The target is serine/threonine-protein kinase B from Cyanobacteriota.

Target sequence: MDAKELIRLYNSGQRYFPAANLVRVKLIAAYLPGINLWGADLRRANLAKAKLWGADLSHANLANANLTRANLSGVKLNQANLRGAKLNLAKFYGADFTGAYYDDSTRFSRGFDPESRNMQKF

Starting antibody Fv, with its heavy chain (HC) and light chain (LC) each numbered sequentially: VH: QVQLQQSGPEVVKPGASVKMSCKASGYEDDDDVTHWVRQKPGQGLDWIGYIQPENGDTDYDEKFKGKATLTSDTSTSTAYMELSSLRSEDTAVYYCARFDSQSDSGVGFGYWGQGTLVTVSS VL: DIVMTQSPDSLAVSLGERVTMNCKSSQSLALSSGKLSALAWYQQKPGQSPKLLIYWGSIRDSGVPDRFSGSGSGTDFTLTISSVQAEDVAVYYCQQFKRGHTFGGGTKLEIK

Backbone model:
């Protein structure tokens, strides 16, 4: 699935895209609040500045994804793979990172503490 | 200092069009999503639509499709709204608004322009 | 489309009184997480632009006095002012942001 198809379906009212194949998708600044991407493959996706508040990204594979300046407020990231992901300057108020995976190459916003959020380092 | 500065009031005759502006300054991203809201005299708030300057994406409330056209100019960080085929019931204050990008939450219209009064008189 | 209905249309109270106002949505505003509601409250004083008070149903925006609180979930939401002050004279709007953006009709607060 490419970015234009996803945005078209979302704008038509579709919210459920579980396990979607979105590897390397370009969704820079995309307006997708509340989207359900449960278990989606978003490896190396560019989600910089995306508006994703209230989205469900539980079990999503976000390895090496660019989430720089994304709005992740209220997002579910339970058990998501965030290894190598870029979360610099992202907004994450009320986001749930419980069980999400990270490594030394994962980049967080200033003041973010992955241990206090029950994340797991691998 | 963050600011949304709107263009001045307009007085027009029925059938005319107007184009108003909303210039962002002082934000982390001056080209972020801009929303537009109408308020008729003595009445409540009506969401019109949004524009994302990064990719040109727009969406409109159904009652403003064909009435409002949203554009942007990233070289000046200015969003525009054109209202066409104006009638007396289009007399209102028109606001631009943005989500609060300076808070951890990044949701809710935390920033508003001062409003542009459009008066449609015969 | 999600319809937002506010009640009452207007209130008049004495300084220091506790005030409640209600907002109903035609559909649940709960997000997939179930913890947050896609609902905001705004204050608009005469001649001014709206000001954000509450987001996520219950979270005060920065600088909003403690006397303002939001509560509720699903389709039923309440804005409470615990001790009304003279500067609270305004119209209060709820807004859903789950599917598009829809404002309620407003509740006007006046001091007796």
């Amino acid at each position: 699935m490419d970015a234009k198809e996803l945005i078209r379906l979302y704008n038509s009212g579709q919210r459920y895209f579980p396990a979607a194949n979105l590897v390397r998708v370009k969704l820079i600044a995309a307006y997708l609040p509340g989207i359900n991407l449960w278990g989606a493959d978003l490896r190396r996706a560019n989600l910089a500045k995306a508006k994703l508040w209230g989205a469900d990204l539980s079990h999503a594979n976000l390895a090496n994804a660019n989430l720089t300046r994304a709005n992740l407020s209220g997002v579910k990231l339970n058990q998501a793979n965030l290894r190598g992901a870029k979360l610099n300057l992202a907004k994450f108020y009320g986001a749930d990172f419980t069980g999400a995976y990270y490594d030394d190459s994962t980049r967080f916003s200033r003041g973010f503490d992955p241990e206090s959020r029950n994340m797991q380092k691998f | 200092q963050v600011q949304l500065q709107q263009s001045g009031p307009e007085v027009v005759k029925p059938g005319a069009s107007v184009k108003m502006s909303c210039k962002a300054s002082g934000y982390e991203d001056d080209d972020d999503v801009t929303h537009w809201v109408r308020q008729k005299p003595g009445q409540g708030l009506d969401w019109i639509g949004y524009i994302q300057p990064e990719n040109g994406d727009t969406d409109y409330d159904e009652k403003f499709k064909g009435k409002a056209t949203l554009t942007s100019d990233t070289s000046t960080s200015t969003a525009y709204m054109e209202l066409s085929s104006l009638r007396s019931e289009d007399t209102a204050v028109y606001y631009c608004a943005r989500f609060d990008s300076q808070s951890d939450s990044g949701v809710g219209f935390g920033y508003w322009g001062q409003g542009t009064l459009v008066t449609v008189s015969s | 489309d999600i319809v937002m209905t506010q009640s009452p249309d207007s209130l008049a109270v004495s300084l220091g009184e506790r005030v409640t106002m209600n907002c109903k949505s035609s559909q649940s505003l709960a997000l997939s997480s179930g913890k947050l509601s896609a609902l905001a409250w705004y204050q608009q004083k005469p001649g001014q632009s709206p000001k954000l008070l509450i987001y996520w149903g219950s979270i005060r925006d920065s600088g909003v006095p403690d006397r303002f609180s939001g509560s509720g979930s699903g389709t039923d939401f309440t804005l409470t002012i615990s001790s009304v002050q003279a500067e609270d004279v305004a119209v209060y709007y709820c807004q859903q942001f789950k599917r598009g953006h829809t404002f309620g009709g407003g509740t006007k607060l006046e001091i007796k």

All structures and binding effects described here are computed, and none has been measured.

## Candidate 1: HC Asp104

The variant with glutamate in place of HC Asp104 is predicted to keep its affinity. Both side chains rest against target Tyr93, so the extra methylene appears to add nothing. The starting design remains the template, meaning the best design so far, on which each new candidate is built.

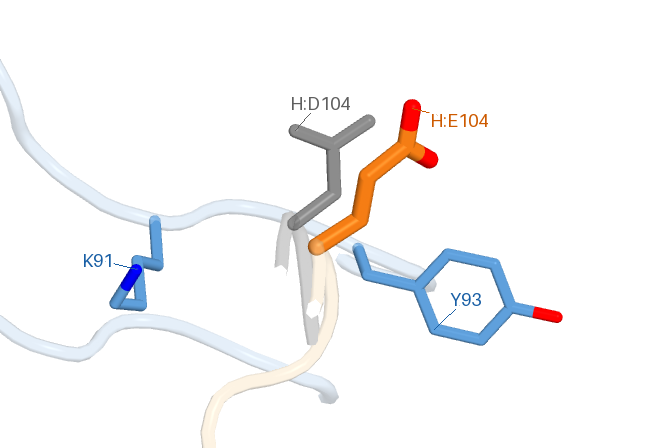
Glutamate in place of HC Asp104 near target Lys91 and Tyr93, with the old side chain gray, the new one orange and target residues blue. Throughout, dashed lines are the polar contacts of just the one model drawn; the text follows the consensus of the predictions, so the two can differ.

## Candidate 2: LC Ile59

Given leucine in place of LC Ile59, the variant is expected to equal the template in binding. Leucine has the same size and hydrophobic character as isoleucine and likewise lies against target Tyr93. LC Ser33 and LC Leu36 pick up contacts with target Gly94 to no evident benefit, and the mutation is not kept.

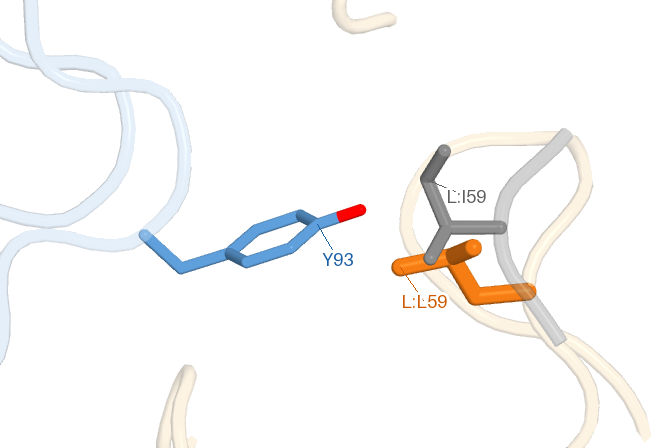
Leucine in place of LC Ile59, beside target Tyr93.

## Candidate 3: HC Asp29, HC Asn55 and LC Ser32

Glutamate in place of HC Asp29, glycine in place of HC Asn55 and alanine in place of LC Ser32 together bring no predicted gain or loss. The salt bridge at HC position 29 moves from target Lys49 to Arg69, and the glycine gives up a faint contact with target Ile28, Ala29 and Ala30. The alanine settles against target Asp56 and Lys76, which the serine only grazes. These effects may each be small or may cancel, and the template stays.

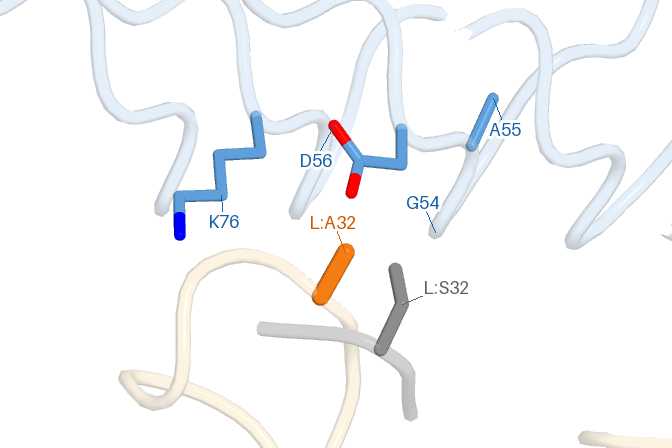
Alanine in place of LC Ser32, with target Gly54, Ala55, Asp56 and Lys76.

## Candidate 4: LC Ser32

With threonine in place of LC Ser32, the binder holds its computed affinity. Threonine retains the hydroxyl and adds a methyl group, but like serine it only skims target Gly54, Ala55, Asp56 and Lys76. Serine stays in the template.

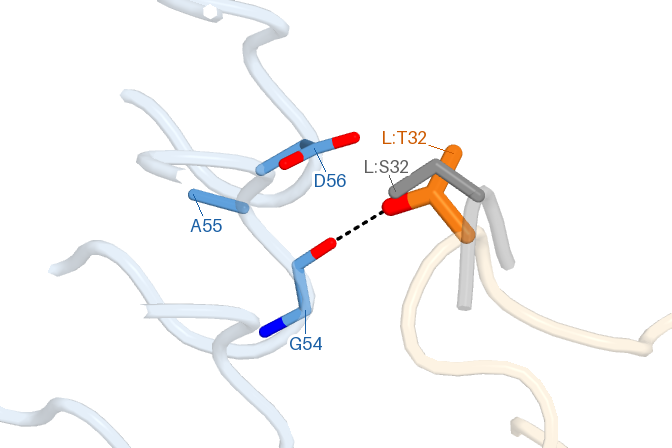
Threonine in place of LC Ser32, with target Gly54, Ala55 and Asp56.

## Candidate 5: LC Leu36

Given valine in place of LC Leu36, the variant is expected to surpass the template in binding the target. The leucine, in CDR-L1, makes only glancing contact with target Gly74 and Gly94, whereas valine sits against target Tyr93.

Its neighbours engage too. LC Leu31 reaches target Trp53, and LC Ser33 forms hydrogen bonds to the backbone of target Gly74 and Gly94. The shorter, beta-branched side chain probably lets the loop seat more closely on this surface, where glycines leave the backbone accessible. This candidate becomes the template.

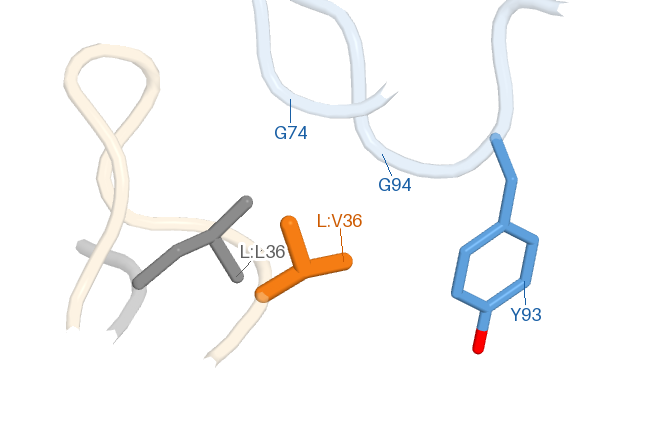
Valine in place of LC Leu36, with target Gly74, Tyr93 and Gly94.

## Candidate 6: HC Gly106

The variant with aspartate in place of HC Gly106 is a keeper, predicted to bind the target better. The glycine, in CDR-H3, offers only a backbone hydrogen bond to target Asn71. Aspartate preserves that bond, forms salt bridges with target Lys51 and Lys91, and lies against the latter. Placing a negative charge between two lysines is the likely source of the gain.

Elsewhere, HC Asp29 takes over from HC Glu54 in pairing with target Lys49, HC Phe99 meets target Tyr31, and LC Ser32 meets target Lys76. HC Ser105 loses a backbone hydrogen bond to target Asn71. The template now carries both LC Val36 and HC Asp106.

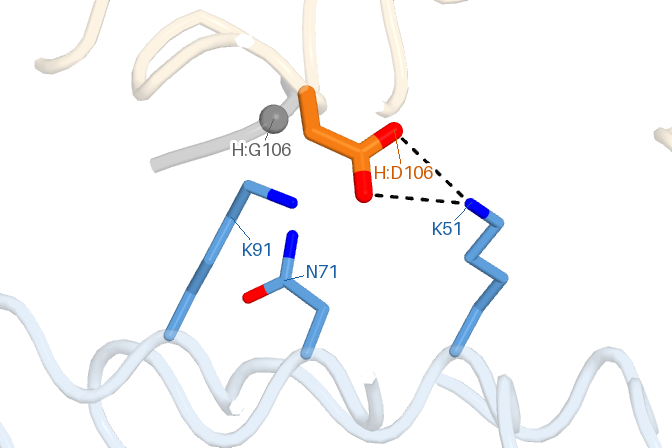
Aspartate in place of HC Gly106, with target Lys51, Asn71 and Lys91.

## Candidate 7: LC Leu31

The variant with alanine in place of LC Leu31 keeps its modelled affinity. Leucine touches target Trp53, Gly54 and Gly74, while alanine reaches only Gly74. Among other shifts, LC Ser32 gains a backbone-to-backbone hydrogen bond with target Gly54 and loses its bond to target Ala55. The leucine's bulk seems dispensable, but the template is unchanged.

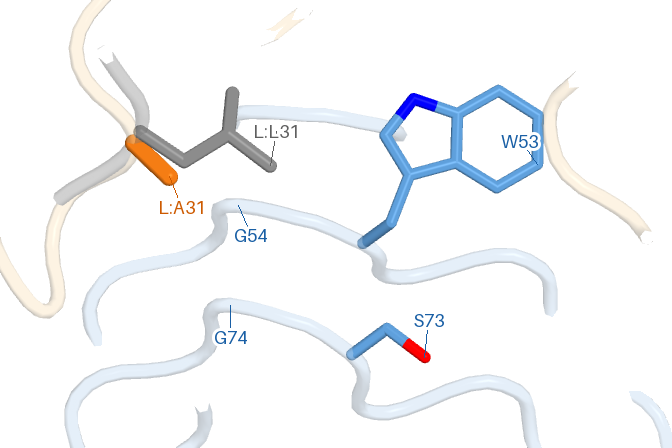
Alanine in place of LC Leu31, with target Trp53, Gly54, Ser73 and Gly74.

## Candidate 8: LC Ile59

Given tryptophan in place of LC Ile59, the variant is expected to fall short of the template in binding. Either residue contacts target Tyr93, and HC Ser103 even gains a backbone hydrogen bond to target Lys91, so the contacts do not explain the loss. Since leucine is tolerated in candidate 2, the large indole may simply be harder to accommodate. Isoleucine stays.

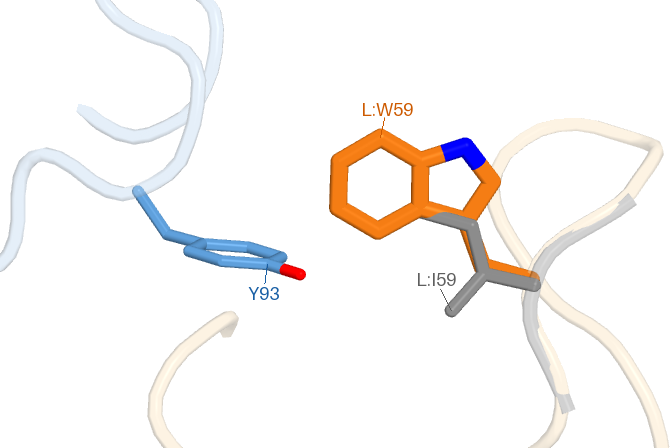
Tryptophan in place of LC Ile59 beside target Tyr93, with the old binder laid onto the new pose.

## Candidate 9: LC Ser32

Alanine in place of LC Ser32, this time alone, gives no predicted gain and no loss. In the current template, serine hydrogen-bonds to the backbone of target Gly54, Ala55 and Gly74 and leans on Lys76. Alanine trades these for contact with target Asp56. The serine's bonds may be worth little overall, perhaps because they replace similar bonds to water. The template keeps serine.

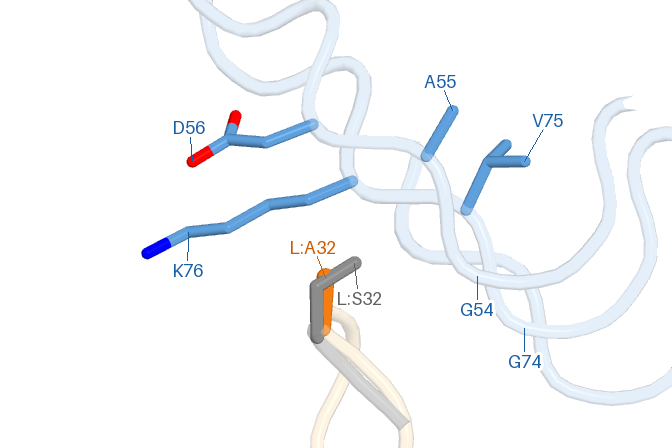
Alanine in place of LC Ser32, with target Gly54, Ala55, Asp56, Gly74 and Lys76.

## Candidate 10: LC Ser32

The variant with aspartate in place of LC Ser32 is predicted to lose a great deal of affinity. Aspartate still touches target Lys76, but it lacks the serine's hydrogen bonds and brings a negative charge close to target Asp56. Alanine does without those bonds at no cost, which points to charge repulsion as the main problem.

Other contacts go as well: LC Leu31 with target Trp53, LC Arg99 with target Arg15, and the backbone pairing of LC Ser33 with target Gly74. The mutation is discarded.

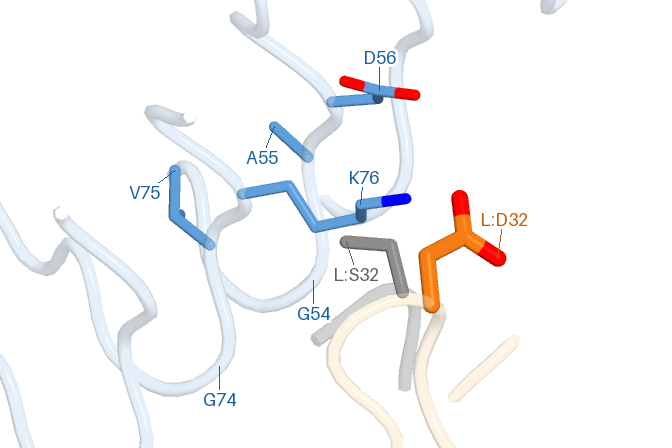
Aspartate in place of LC Ser32, with target Gly54, Ala55, Asp56, Gly74 and Lys76.

## Candidate 11: LC Ser32

With tyrosine in place of LC Ser32, binding is expected to fall below that of the template. Tyrosine lies against target Asp56 and Lys76 without the serine's hydrogen bonds, and LC Ser33 again loses its backbone pairing with target Gly74. The ring plausibly props the loop away from the surface. It is not carried forward.

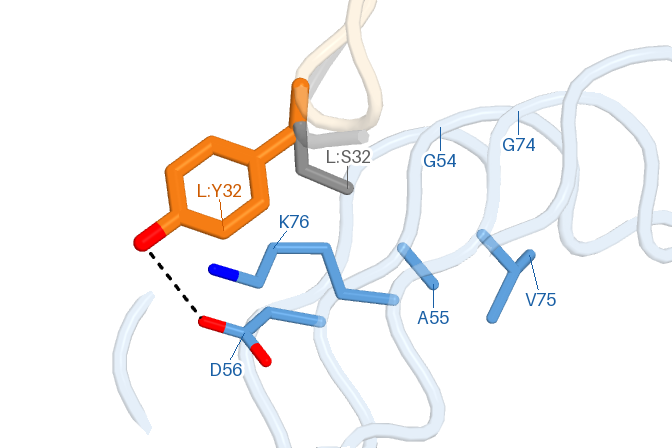
Tyrosine in place of LC Ser32, with target Gly54, Ala55, Asp56, Gly74 and Lys76.

## Candidate 12: LC Ser33

The variant with asparagine in place of LC Ser33 is one to drop, with weaker predicted binding. Serine nestles against target Gly74 and hydrogen-bonds to the backbone of both Gly74 and Gly94. Asparagine manages only a light touch on target Asp96. LC Leu31 also loses contact with target Gly74, and LC Ser32 loses its bonds to target Ala55 and Gly74. The longer amide apparently cannot fit where the small hydroxyl anchors the loop.

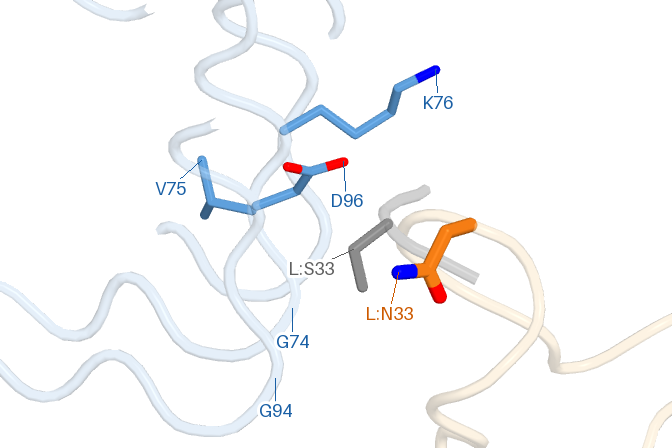
Asparagine in place of LC Ser33, with target Gly74, Val75, Lys76, Gly94 and Asp96.

## Candidate 13: HC Glu54

With serine in place of HC Glu54, the binder is predicted to retain its affinity. The glutamate, in CDR-H2, rests on target Ile28 and Ala29, which the shorter serine scarcely reaches. That contact therefore seems to contribute little. The template stays as it is.

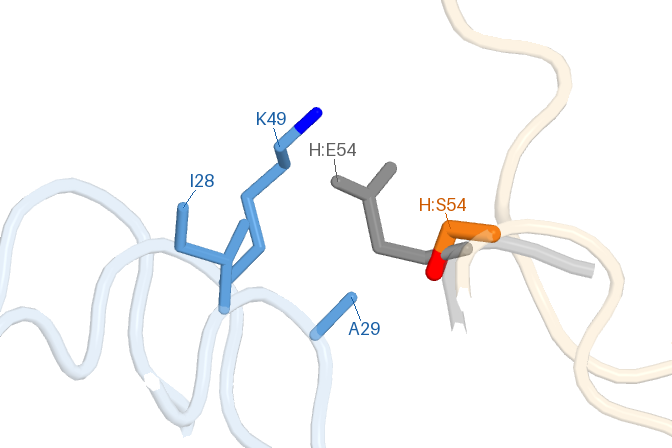
Serine in place of HC Glu54, with target Ile28, Ala29 and Lys49.

## Candidate 14: HC Asp57, Ser101 and Ser103

Given glycine in place of HC Asp57, threonine in place of HC Ser101 and alanine in place of HC Ser103, the variant is expected to match the template. Glycine gives up a contact with target Ile7 and a hydrogen bond to target Asn11. Threonine keeps the bond to target Lys91, which comes from the binder's backbone, and alanine brushes that lysine just as serine does. None of the three is adopted.

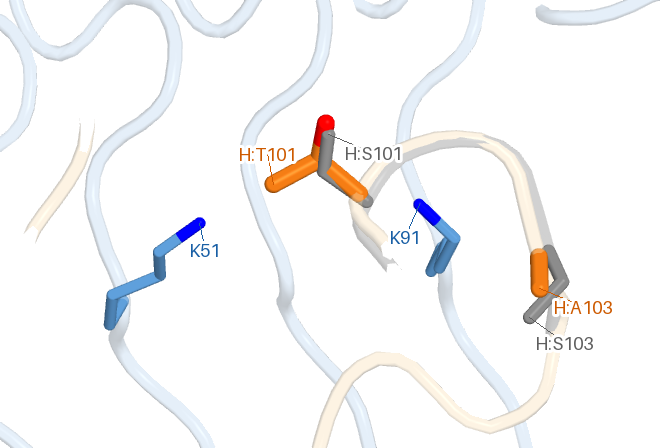
Threonine in place of HC Ser101 and alanine in place of HC Ser103, with target Lys51 and Lys91.

## Candidate 15: HC Thr58, LC Leu31 and LC Ser32

The variant with serine in place of HC Thr58 and alanine in place of both LC Leu31 and LC Ser32 is a keeper, computed to bind better. HC position 58 is only marginally in contact with target Asn11, before and after. LC Ala31 retains target Gly74 but lets go of Trp53 and Gly54. LC Ala32 exchanges the serine's contacts for a backbone-to-backbone hydrogen bond with target Gly54 and a seat against Asp56.

In CDR-H2, HC Asn55 gains hydrogen bonds to the backbone of target Ile28 and Ala29. HC Glu54 leaves target Ile28 and pairs with Lys49, while HC Asp57 releases target Ile7 and Asn11. Each alanine alone is neutral on this template, and the HC mutation is never tried alone, so no single mutation can take the credit. All three are carried forward.

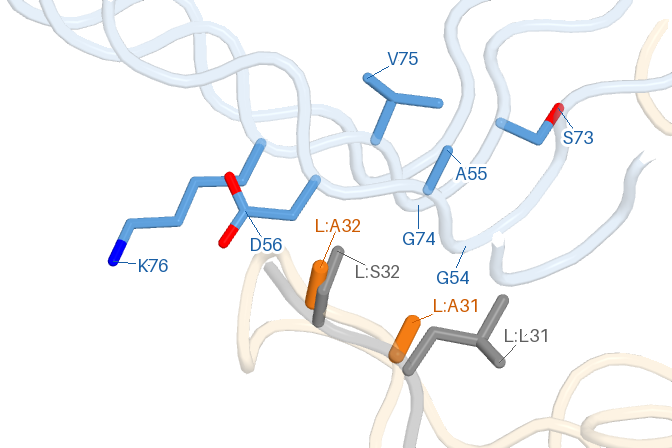
Alanine in place of both LC Leu31 and LC Ser32, with target Gly54, Ala55, Asp56, Gly74 and Lys76.

## The resulting design

Candidate 15 is the best overall, with a confidently modelled interface and far better predicted binding than the starting design. It carries HC Ser58, HC Asp106, LC Ala31, LC Ala32 and LC Val36.

Final sequence: VH: QVQLQQSGPEVVKPGASVKMSCKASGYEDDDDVTHWVRQKPGQGLDWIGYIQPENGDSDYDEKFKGKATLTSDTSTSTAYMELSSLRSEDTAVYYCARFDSQSDSDVGFGYWGQGTLVTVSS VL: DIVMTQSPDSLAVSLGERVTMNCKSSQSLAAASGKVSALAWYQQKPGQSPKLLIYWGSIRDSGVPDRFSGSGSGTDFTLTISSVQAEDVAVYYCQQFKRGHTFGGGTKLEIK

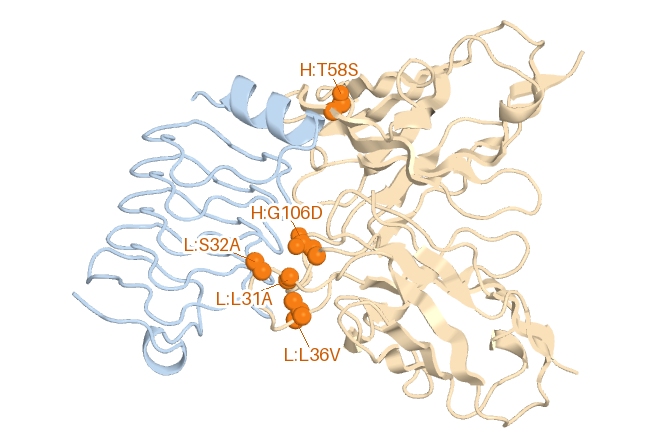
The whole final complex, with the target pale blue, the binder pale orange and the side chains that differ from the start as orange spheres.

## What this target wants from a binder

The modelled interface centres on three aromatic residues of the target. Tyr31 is met by HC Val33, His35, Tyr50 and Phe99 and by LC His101. Trp53 is met by HC Phe99 and Val107 and by LC Trp56 and Phe97. These largely aromatic and hydrophobic partners are never mutated, so their importance is inferred from contacts alone. At the third, Tyr93, the predictions favor modest aliphatic side chains: valine at LC 36, and isoleucine or leucine at LC 59.

They also favor acidic residues facing target Lys49, Lys51 and Lys91, with the clearest evidence for aspartate at HC 106. Against target Gly54, Gly74 and Gly94, they favor small CDR-L1 residues that let the backbones meet: serine at LC 33, with alanines at LC 31 and 32 in the best combination.

The predictions argue against bulky aromatics at LC 32 or LC 59, against asparagine at LC 33, and most strongly against a negative charge at LC 32, next to target Asp56.